Scientist: What is the starting design, and how does it sit on its target?

The target is a DUF1971 domain-containing protein from Pseudomonadota: MLKNLPADVRPYRRTPEFTESTIPKGLLKEHTTKPGVWGVIHVTQGLLEYRILATVPERHLLTPDKPGIVEPTVPHEVAPIGPVRFYVEFHAHPDVTQPSAESPA

The starting design is an 86-residue minibinder: NNSARRRAERELRRLRRVLRRFLRNARRGKYKRRRDALPFIRELRTFDDALDKYLLKQIQQVIDEFEEDGIAGARNMAAYLLAMIE

Predicted starting complex, target first:
Amino acid sequence: MLKNLPADVRPYRRTPEFTESTIPKGLLKEHTTKPGVWGVIHVTQGLLEYRILATVPERHLLTPDKPGIVEPTVPHEVAPIGPVRFYVEFHAHPDVTQPSAESPA
Amino acid sequence: NNSARRRAERELRRLRRVLRRFLRNARRGKYKRRRDALPFIRELRTFDDALDKYLLKQIQQVIDEFEEDGIAGARNMAAYLLAMIE
């Protein structure tokens, strides 16, 4: 897992907080963000397993002190380990998140 | 090319509007039964390859979670998707 986001991306939005009972099922199985979109998985309570499904697979235990970094287009999945609360903060280069001069995105 | 890019931007704006409307209506309790959200699901099916394949996959995931878990599943997945594209 990368230790830092690229210096040229910035946070632009976050999800609502999810629990073990509200987590979207699309996150429990192979999932990818759109190109150019990074994620930071913030656990606020409990434990969340984070699996990176790259050529060399990785497993990480996310905690309130250990967030997860999600690279664009890299397949991944998460699994609650008991009761959990977490959210995802999305990061992108401003060119990806800012609308054209003619319309807001 | 600029024409394809502008069409993609219009469709992305439409997707945001569709998701925002659904989430607002769900929050206000307007979906009493699963069938009340079928117009939303039909609207999601109108998006095409003007959007990139990663977004189309996420749209399909909202549909699939609706089919599996009804309004609650669609709501959770739609909230995630809207946050990613908003």

Colleague: All the structures and binding outcomes here are computed, and none comes from an assay. The binder presents its third and fourth helices. On helix 3, Y54 rests against target K34 and P35, Q61 meets target G26, and E65, E68 and D69 gather around target K25. On helix 4, N76 and M77 cover target T22 and P24, while Y80, A83 and M84 surround target F90. The binder's terminal E86 forms a salt bridge with target R13. Each trial alters the template, meaning the best design so far.

Scientist: What does E65R do?

Colleague: Computed binding is about level, so the template stays. The glutamate lies against target P24 and K25 and hydrogen-bonds to the backbone of K25 and G26. Arginine keeps only the packing against K25, and binder Q61 loses target G26. The contacts don't explain why these losses are tolerated.

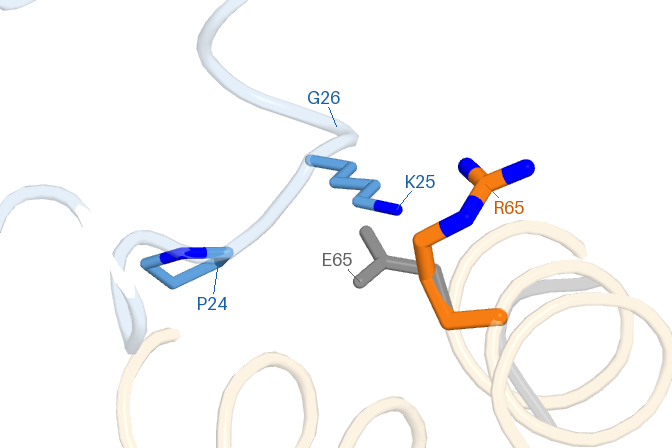
E65R beside target P24, K25 and G26, with the old side chain gray, the new one orange and target residues blue. Dashes in these pictures mark polar contacts in a single prediction; the discussion ignores those that don't recur across predictions.

Scientist: And Y80Q, in helix 4?

Colleague: It is a far poorer predicted binder. The tyrosine nestles among target T15, F18, L27, H31 and F90, with a hydrogen bond to H31. With glutamine, the binder cannot be placed reliably. A smaller, polar side chain probably cannot replace a ring in such hydrophobic surroundings.

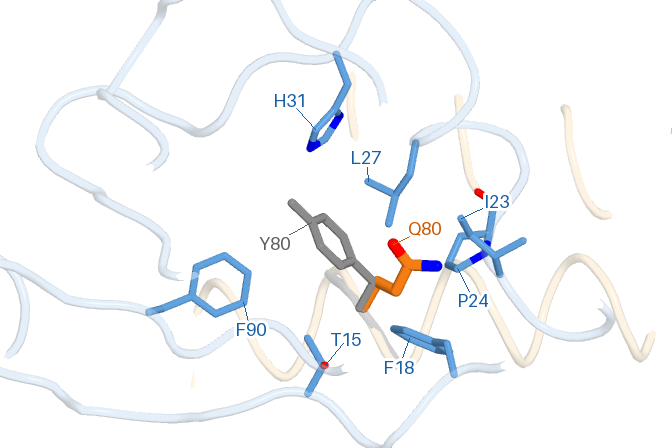
Y80Q overlaid on the earlier pose, among target T15, F18, L27, H31 and F90.

Scientist: How about R5D+E65D?

Colleague: The pair is predicted to improve binding and becomes the template. Binder position 5, on helix 1, has no lasting target contact before or after. The shorter D65 still touches target K25 and bonds to its backbone, but gives up P24 and G26. That offers no obvious reason for the gain, and neither change can be credited alone.

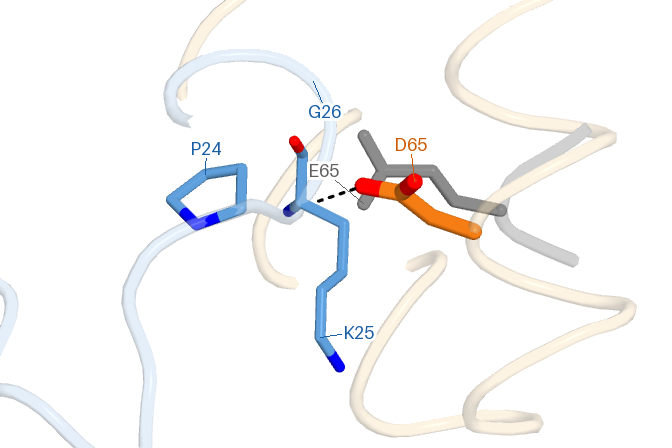
E65D with target P24, K25 and G26.

Scientist: What happens with R6E+M84F?

Colleague: Computed binding goes down sharply. Binder R6, on helix 1, makes no consistent contact, whereas M84 fits against target T33, K34 and F90 and bonds through its own backbone to target Y12. The variant has no dependable placement. A rigid ring may crowd that site, though the charge reversal could also contribute.

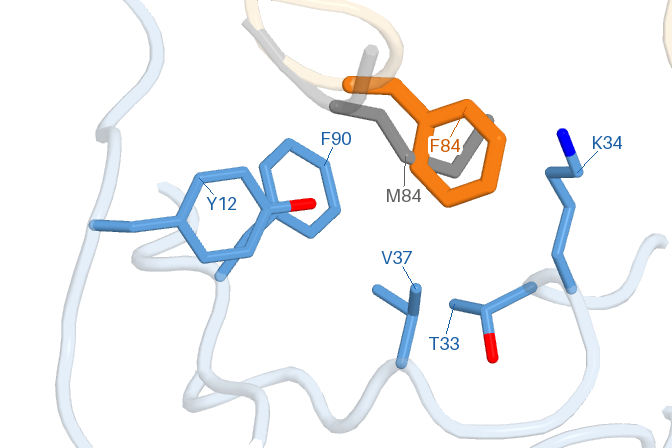
M84F with target Y12, T33, K34 and F90.

Scientist: What about Q61N, in helix 3?

Colleague: This is a better predicted binder, and the change is carried forward. Glutamine sits against target G26, while asparagine only grazes G26 and H31. The same amide on a shorter arm may be easier to accommodate, but the contacts alone don't account for the gain.

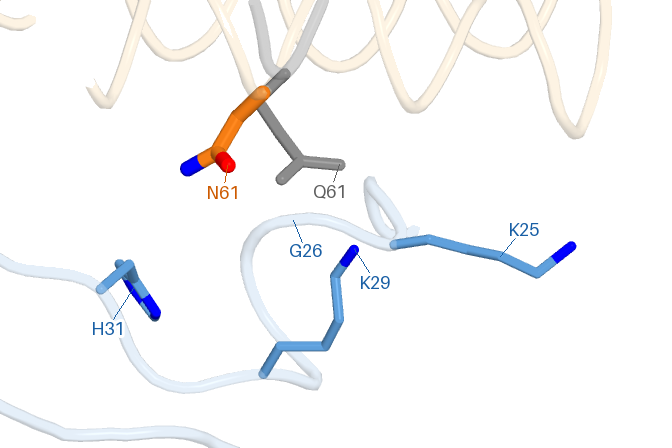
Q61N near target G26 and H31.

Scientist: And L55Y, earlier in that helix?

Colleague: It is predicted to bind about as well, so leucine stays. Leucine leans on target K34, which tyrosine merely brushes. Binder Y54 trades target P35 and T73 for T33 and a bond to the T32 backbone, while binder Q58 loses its bond there. Binder R16 also comes near the like charge of target K34. The gains and losses may cancel.

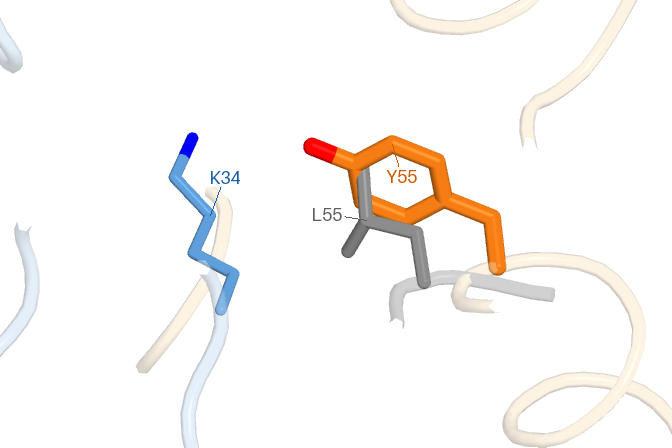
L55Y next to target K34.

Scientist: How does Y80I fare?

Colleague: It is predicted to bind much worse. The template's tyrosine contacts target T15, F18, L27 and F90, but isoleucine yields no trustworthy bound arrangement. Taken with Y80Q, this suggests that the site needs the ring's reach and flat face, and that hydrophobicity alone is insufficient.

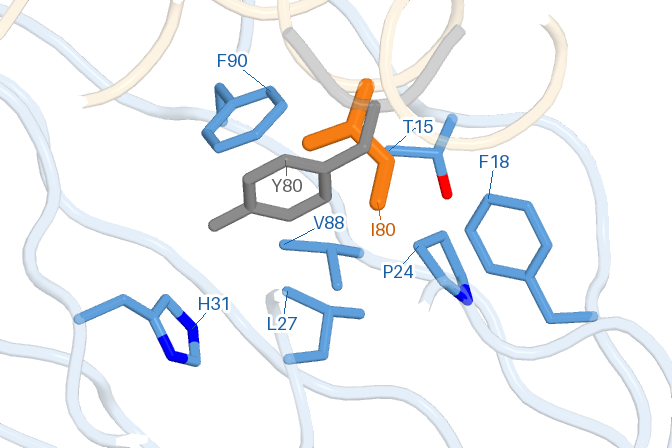
Y80I among target T15, F18, L27 and F90.

Scientist: What of D52F, in the loop before helix 3?

Colleague: The modelled interface deteriorates greatly. Aspartate only skims target P35, and phenylalanine finds no stable partner. Binder Y54 also loses target T73, and binder N76 stops packing against target T22. The effect may be indirect, since an aspartate just ahead of a helix often stabilizes its start.

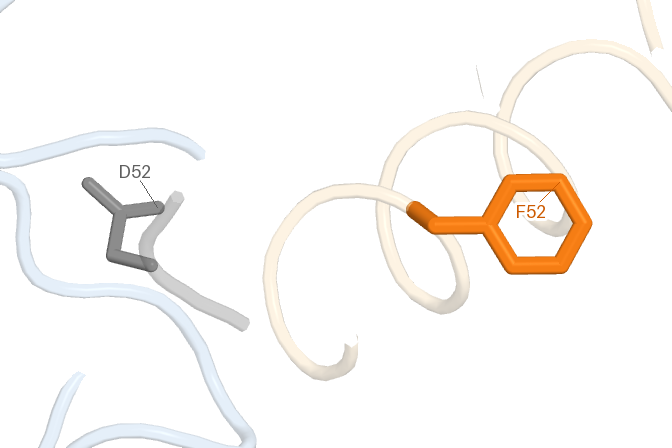
D52F, with the old binder overlaid on the new pose and no target residue near enough to draw.

Scientist: And K57N, within helix 3?

Colleague: Computed binding hardly moves, and the template is unchanged. Lysine has a glancing contact with target E30 that asparagine lacks. Despite their opposite charges, that lysine and glutamate apparently contribute little as a pair.

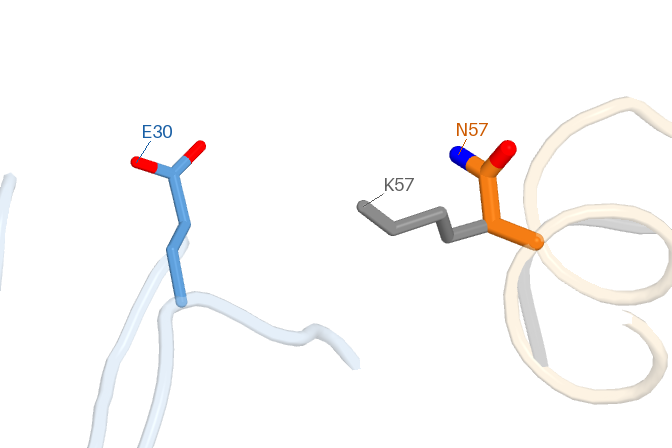
K57N beside target E30.

Scientist: What does the neighbouring Q58R do?

Colleague: The modelled interface improves, and R58 joins the template. Glutamine hydrogen-bonds to the backbone of target T32. Arginine keeps that bond, adds one to the T32 side chain and lies along target H31. Its length and hydrogen-bond donors plausibly let it engage this loop more fully.

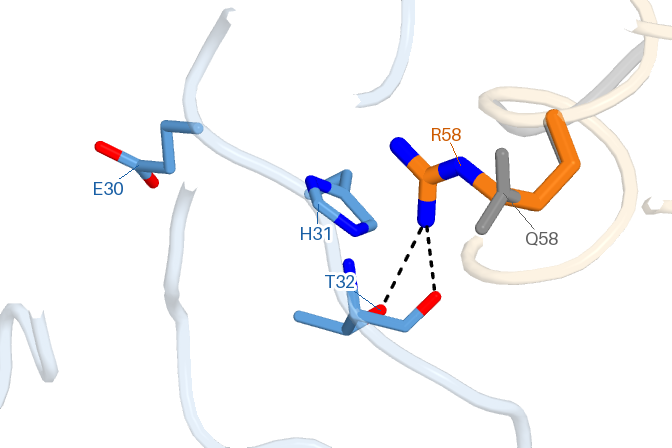
Q58R with target E30, H31 and T32.

Scientist: How about N61T+D65S?

Colleague: Together they are predicted to impair binding severely. N61 rests on target G26 in this template, but threonine scarcely reaches it. Serine loses the aspartate's packing against target K25 and its bonds to the K25 and G26 backbone. Binder R58 also loses its bond to the target T32 backbone. Helix 3 seems less well anchored, though the two changes cannot be separated.

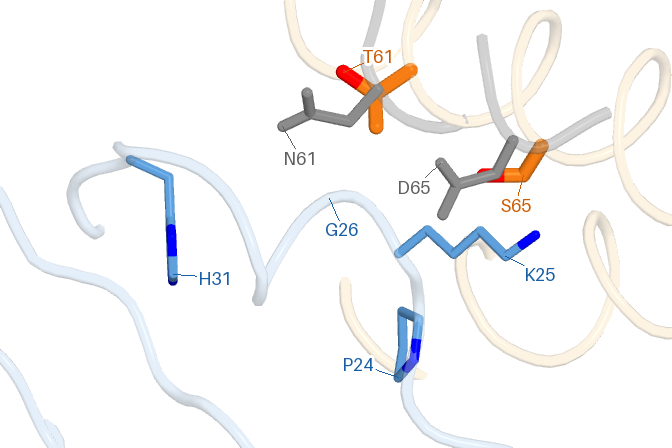
N61T+D65S near target P24, K25, G26 and H31.

Scientist: Back on helix 4, what about M77W?

Colleague: Computed binding goes down steeply. Methionine touches target P24, and tryptophan extends to G26 and L27 as well. Elsewhere, binder Y54 shifts from target T73 toward T32, T33 and K34, binder L55 leaves target K34, and binder R58 leaves target H31. The bulky ring may gain local contact by disturbing how helix 3 sits.

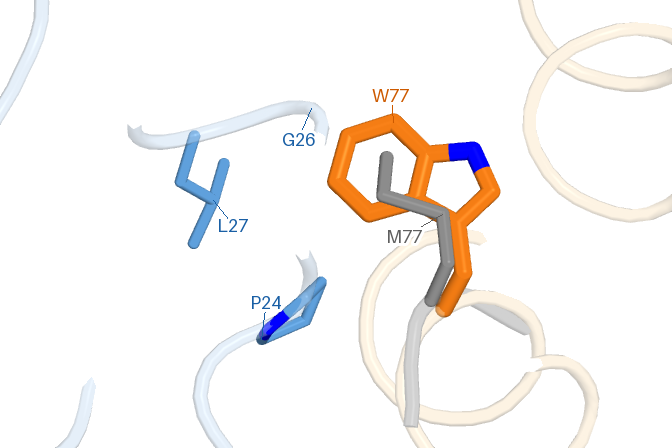
M77W with target P24, G26 and L27.

Scientist: And M77F?

Colleague: This too is a much poorer predicted binder. Phenylalanine keeps target P24 and adds G26, but binder Y54, L55 and R58 undergo the same shifts. Both results suggest that this space suits a slim, flexible chain more than a ring.

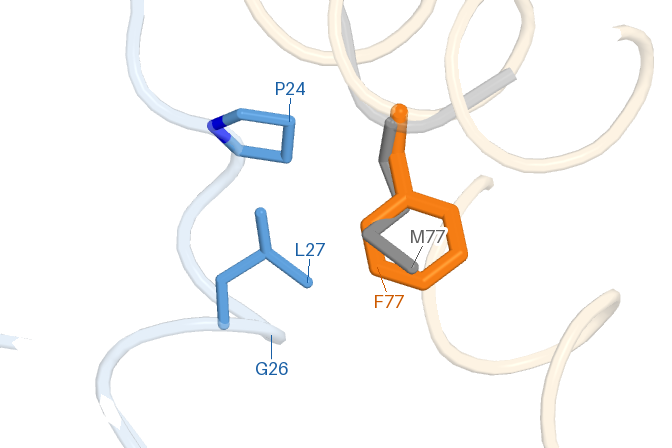
M77F with target P24, G26 and L27.

Scientist: What comes of M77R+E86K?

Colleague: It is predicted to bind far worse, with no credible docked position. Arginine puts a charge where methionine meets target P24, and lysine replaces the acid paired with target R13. Either burying a charge or turning attraction into repulsion could be responsible.

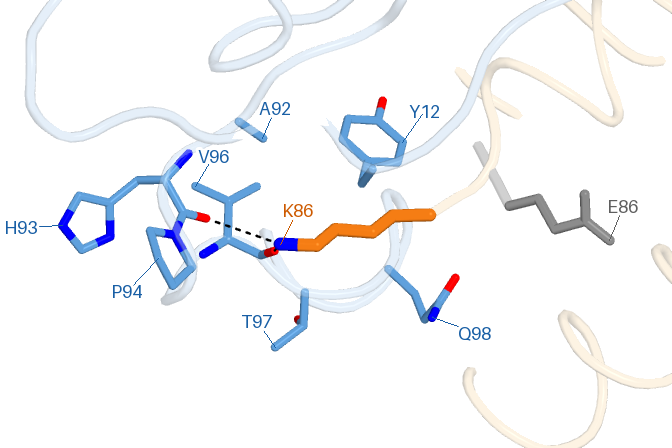
E86K with target Y12, H93, P94 and V96.

Scientist: How does N76Q do?

Colleague: It is a comparable predicted binder, so asparagine remains. Both residues sit against target T22 and P24, but glutamine lacks the hydrogen bond to the T22 backbone. That bond appears dispensable when the packing survives.

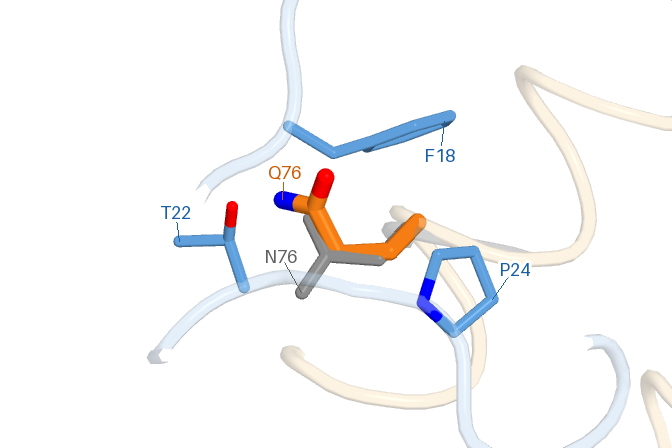
N76Q beside target F18, T22 and P24.

Scientist: And M84V, near the end of helix 4?

Colleague: The modelled interface deteriorates markedly. Valine retains the main-chain bond to target Y12 and the contact with F90, but touches K34 instead of T33. Binder Y54, L55 and R58 lose their packing against target T73, K34 and H31, respectively. A short, branched side chain probably fills the methionine's space poorly.

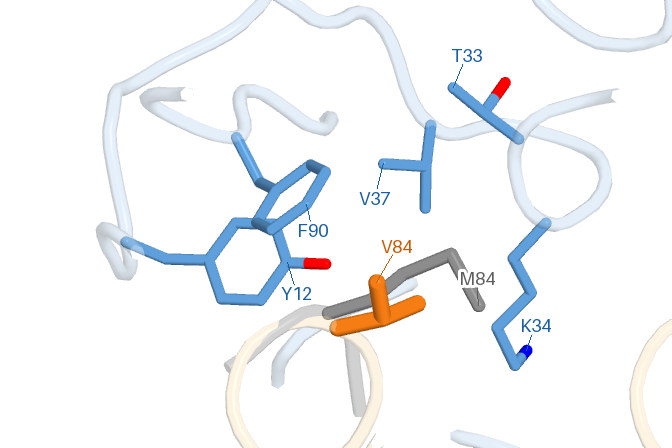
M84V among target Y12, T33, K34 and F90.

Scientist: What about M84E?

Colleague: It is predicted to impair binding greatly. Glutamate preserves the contacts with target Y12, T33 and F90, and also touches K34 and bonds to its backbone. However, binder R58 loses its bond to the target T32 side chain, binder N61 loses target G26, and binder Y54 loses target T73. Stripping water from a charge beside target F90 may cost more than the new contacts return.

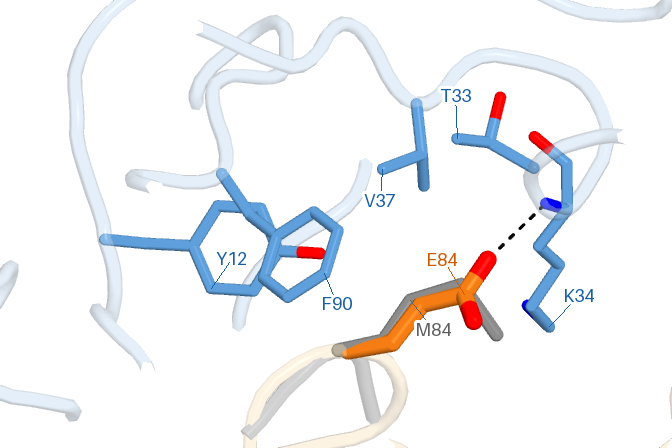
M84E among target Y12, T33, K34 and F90.

Scientist: And the combination Y54F+M84E?

Colleague: Computed binding goes down against the template, though less than with M84E alone. Glutamate again bonds to the target K34 backbone. At binder position 54, tyrosine meets target P35 and T73, whereas phenylalanine lies along T33, K34 and P35. That may soften the loss, but it doesn't show that Y54F would help alongside methionine.

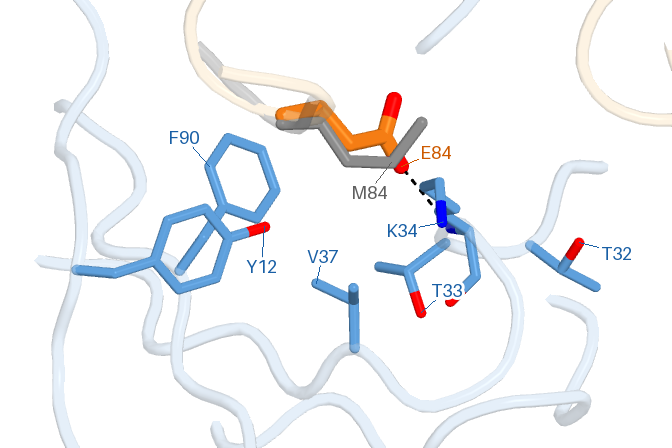
M84E in the Y54F+M84E variant, with target Y12, T32, T33, K34 and F90.

Scientist: What does N76T+M84Q give?

Colleague: A poorer predicted binder, so the template stands. Threonine stays against target T22 and P24 without the backbone bond. Glutamine keeps the methionine's contacts, adding target V37 and a bond to the K34 backbone. A polar tip may suit this site less than methionine does, but neither change is isolated.

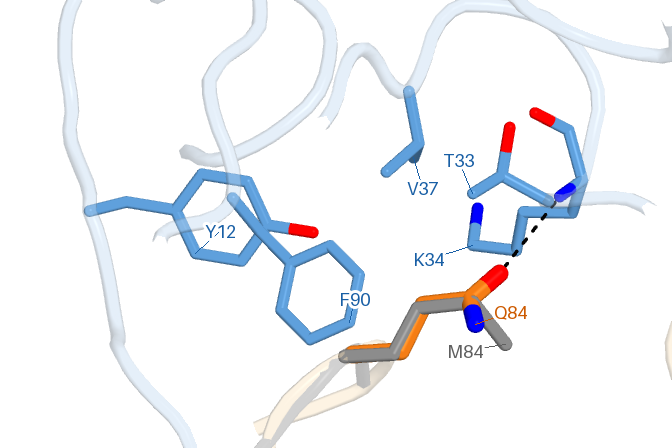
M84Q with target Y12, T33, K34, V37 and F90.

Scientist: Which design is best overall?

Colleague: The one carrying R5D+Q58R+Q61N+E65D. It is predicted to bind far better than the start, and its interface is modelled with confidence.

Its sequence is: NNSADRRAERELRRLRRVLRRFLRNARRGKYKRRRDALPFIRELRTFDDALDKYLLKRIQNVIDDFEEDGIAGARNMAAYLLAMIE

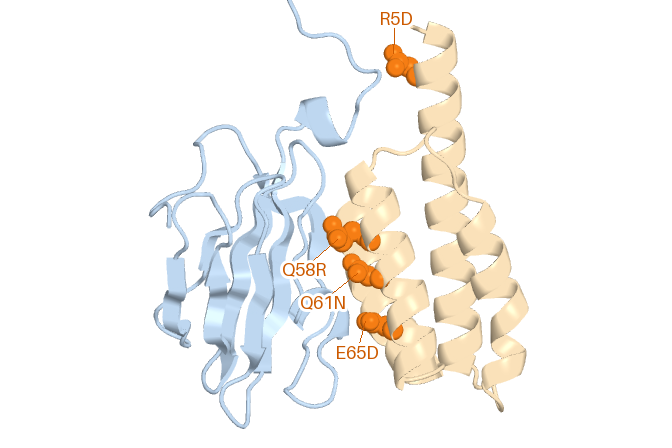
The whole final complex, with the target pale blue, the binder pale orange and the side chains that differ from the start as orange spheres.

Scientist: So what does this target want from a binder?

Colleague: The predictions favor a closely fitted nonpolar face on helix 4: tyrosine at 80 against target L27 and F90, and flexible methionines at 77 and 84 against target P24 and F90. On helix 3 they favor polar partners for the target's loops, with arginine at 58 reaching H31 and T32, a compact asparagine at 61 beside G26, and aspartate at 65 bonding to the backbone of K25 and G26. The best design also keeps Y54 against target P35, and acids at 69 and 86 opposite target K25 and R13.

Binder positions 55, 57 and 76 each tolerate the single change tried. The predictions argue against losing the ring at 80, putting rings at 52 or 77, or placing a short or charged residue at 84. Extra contacts at one position are a poor guide when the rest of the modelled interface gives way.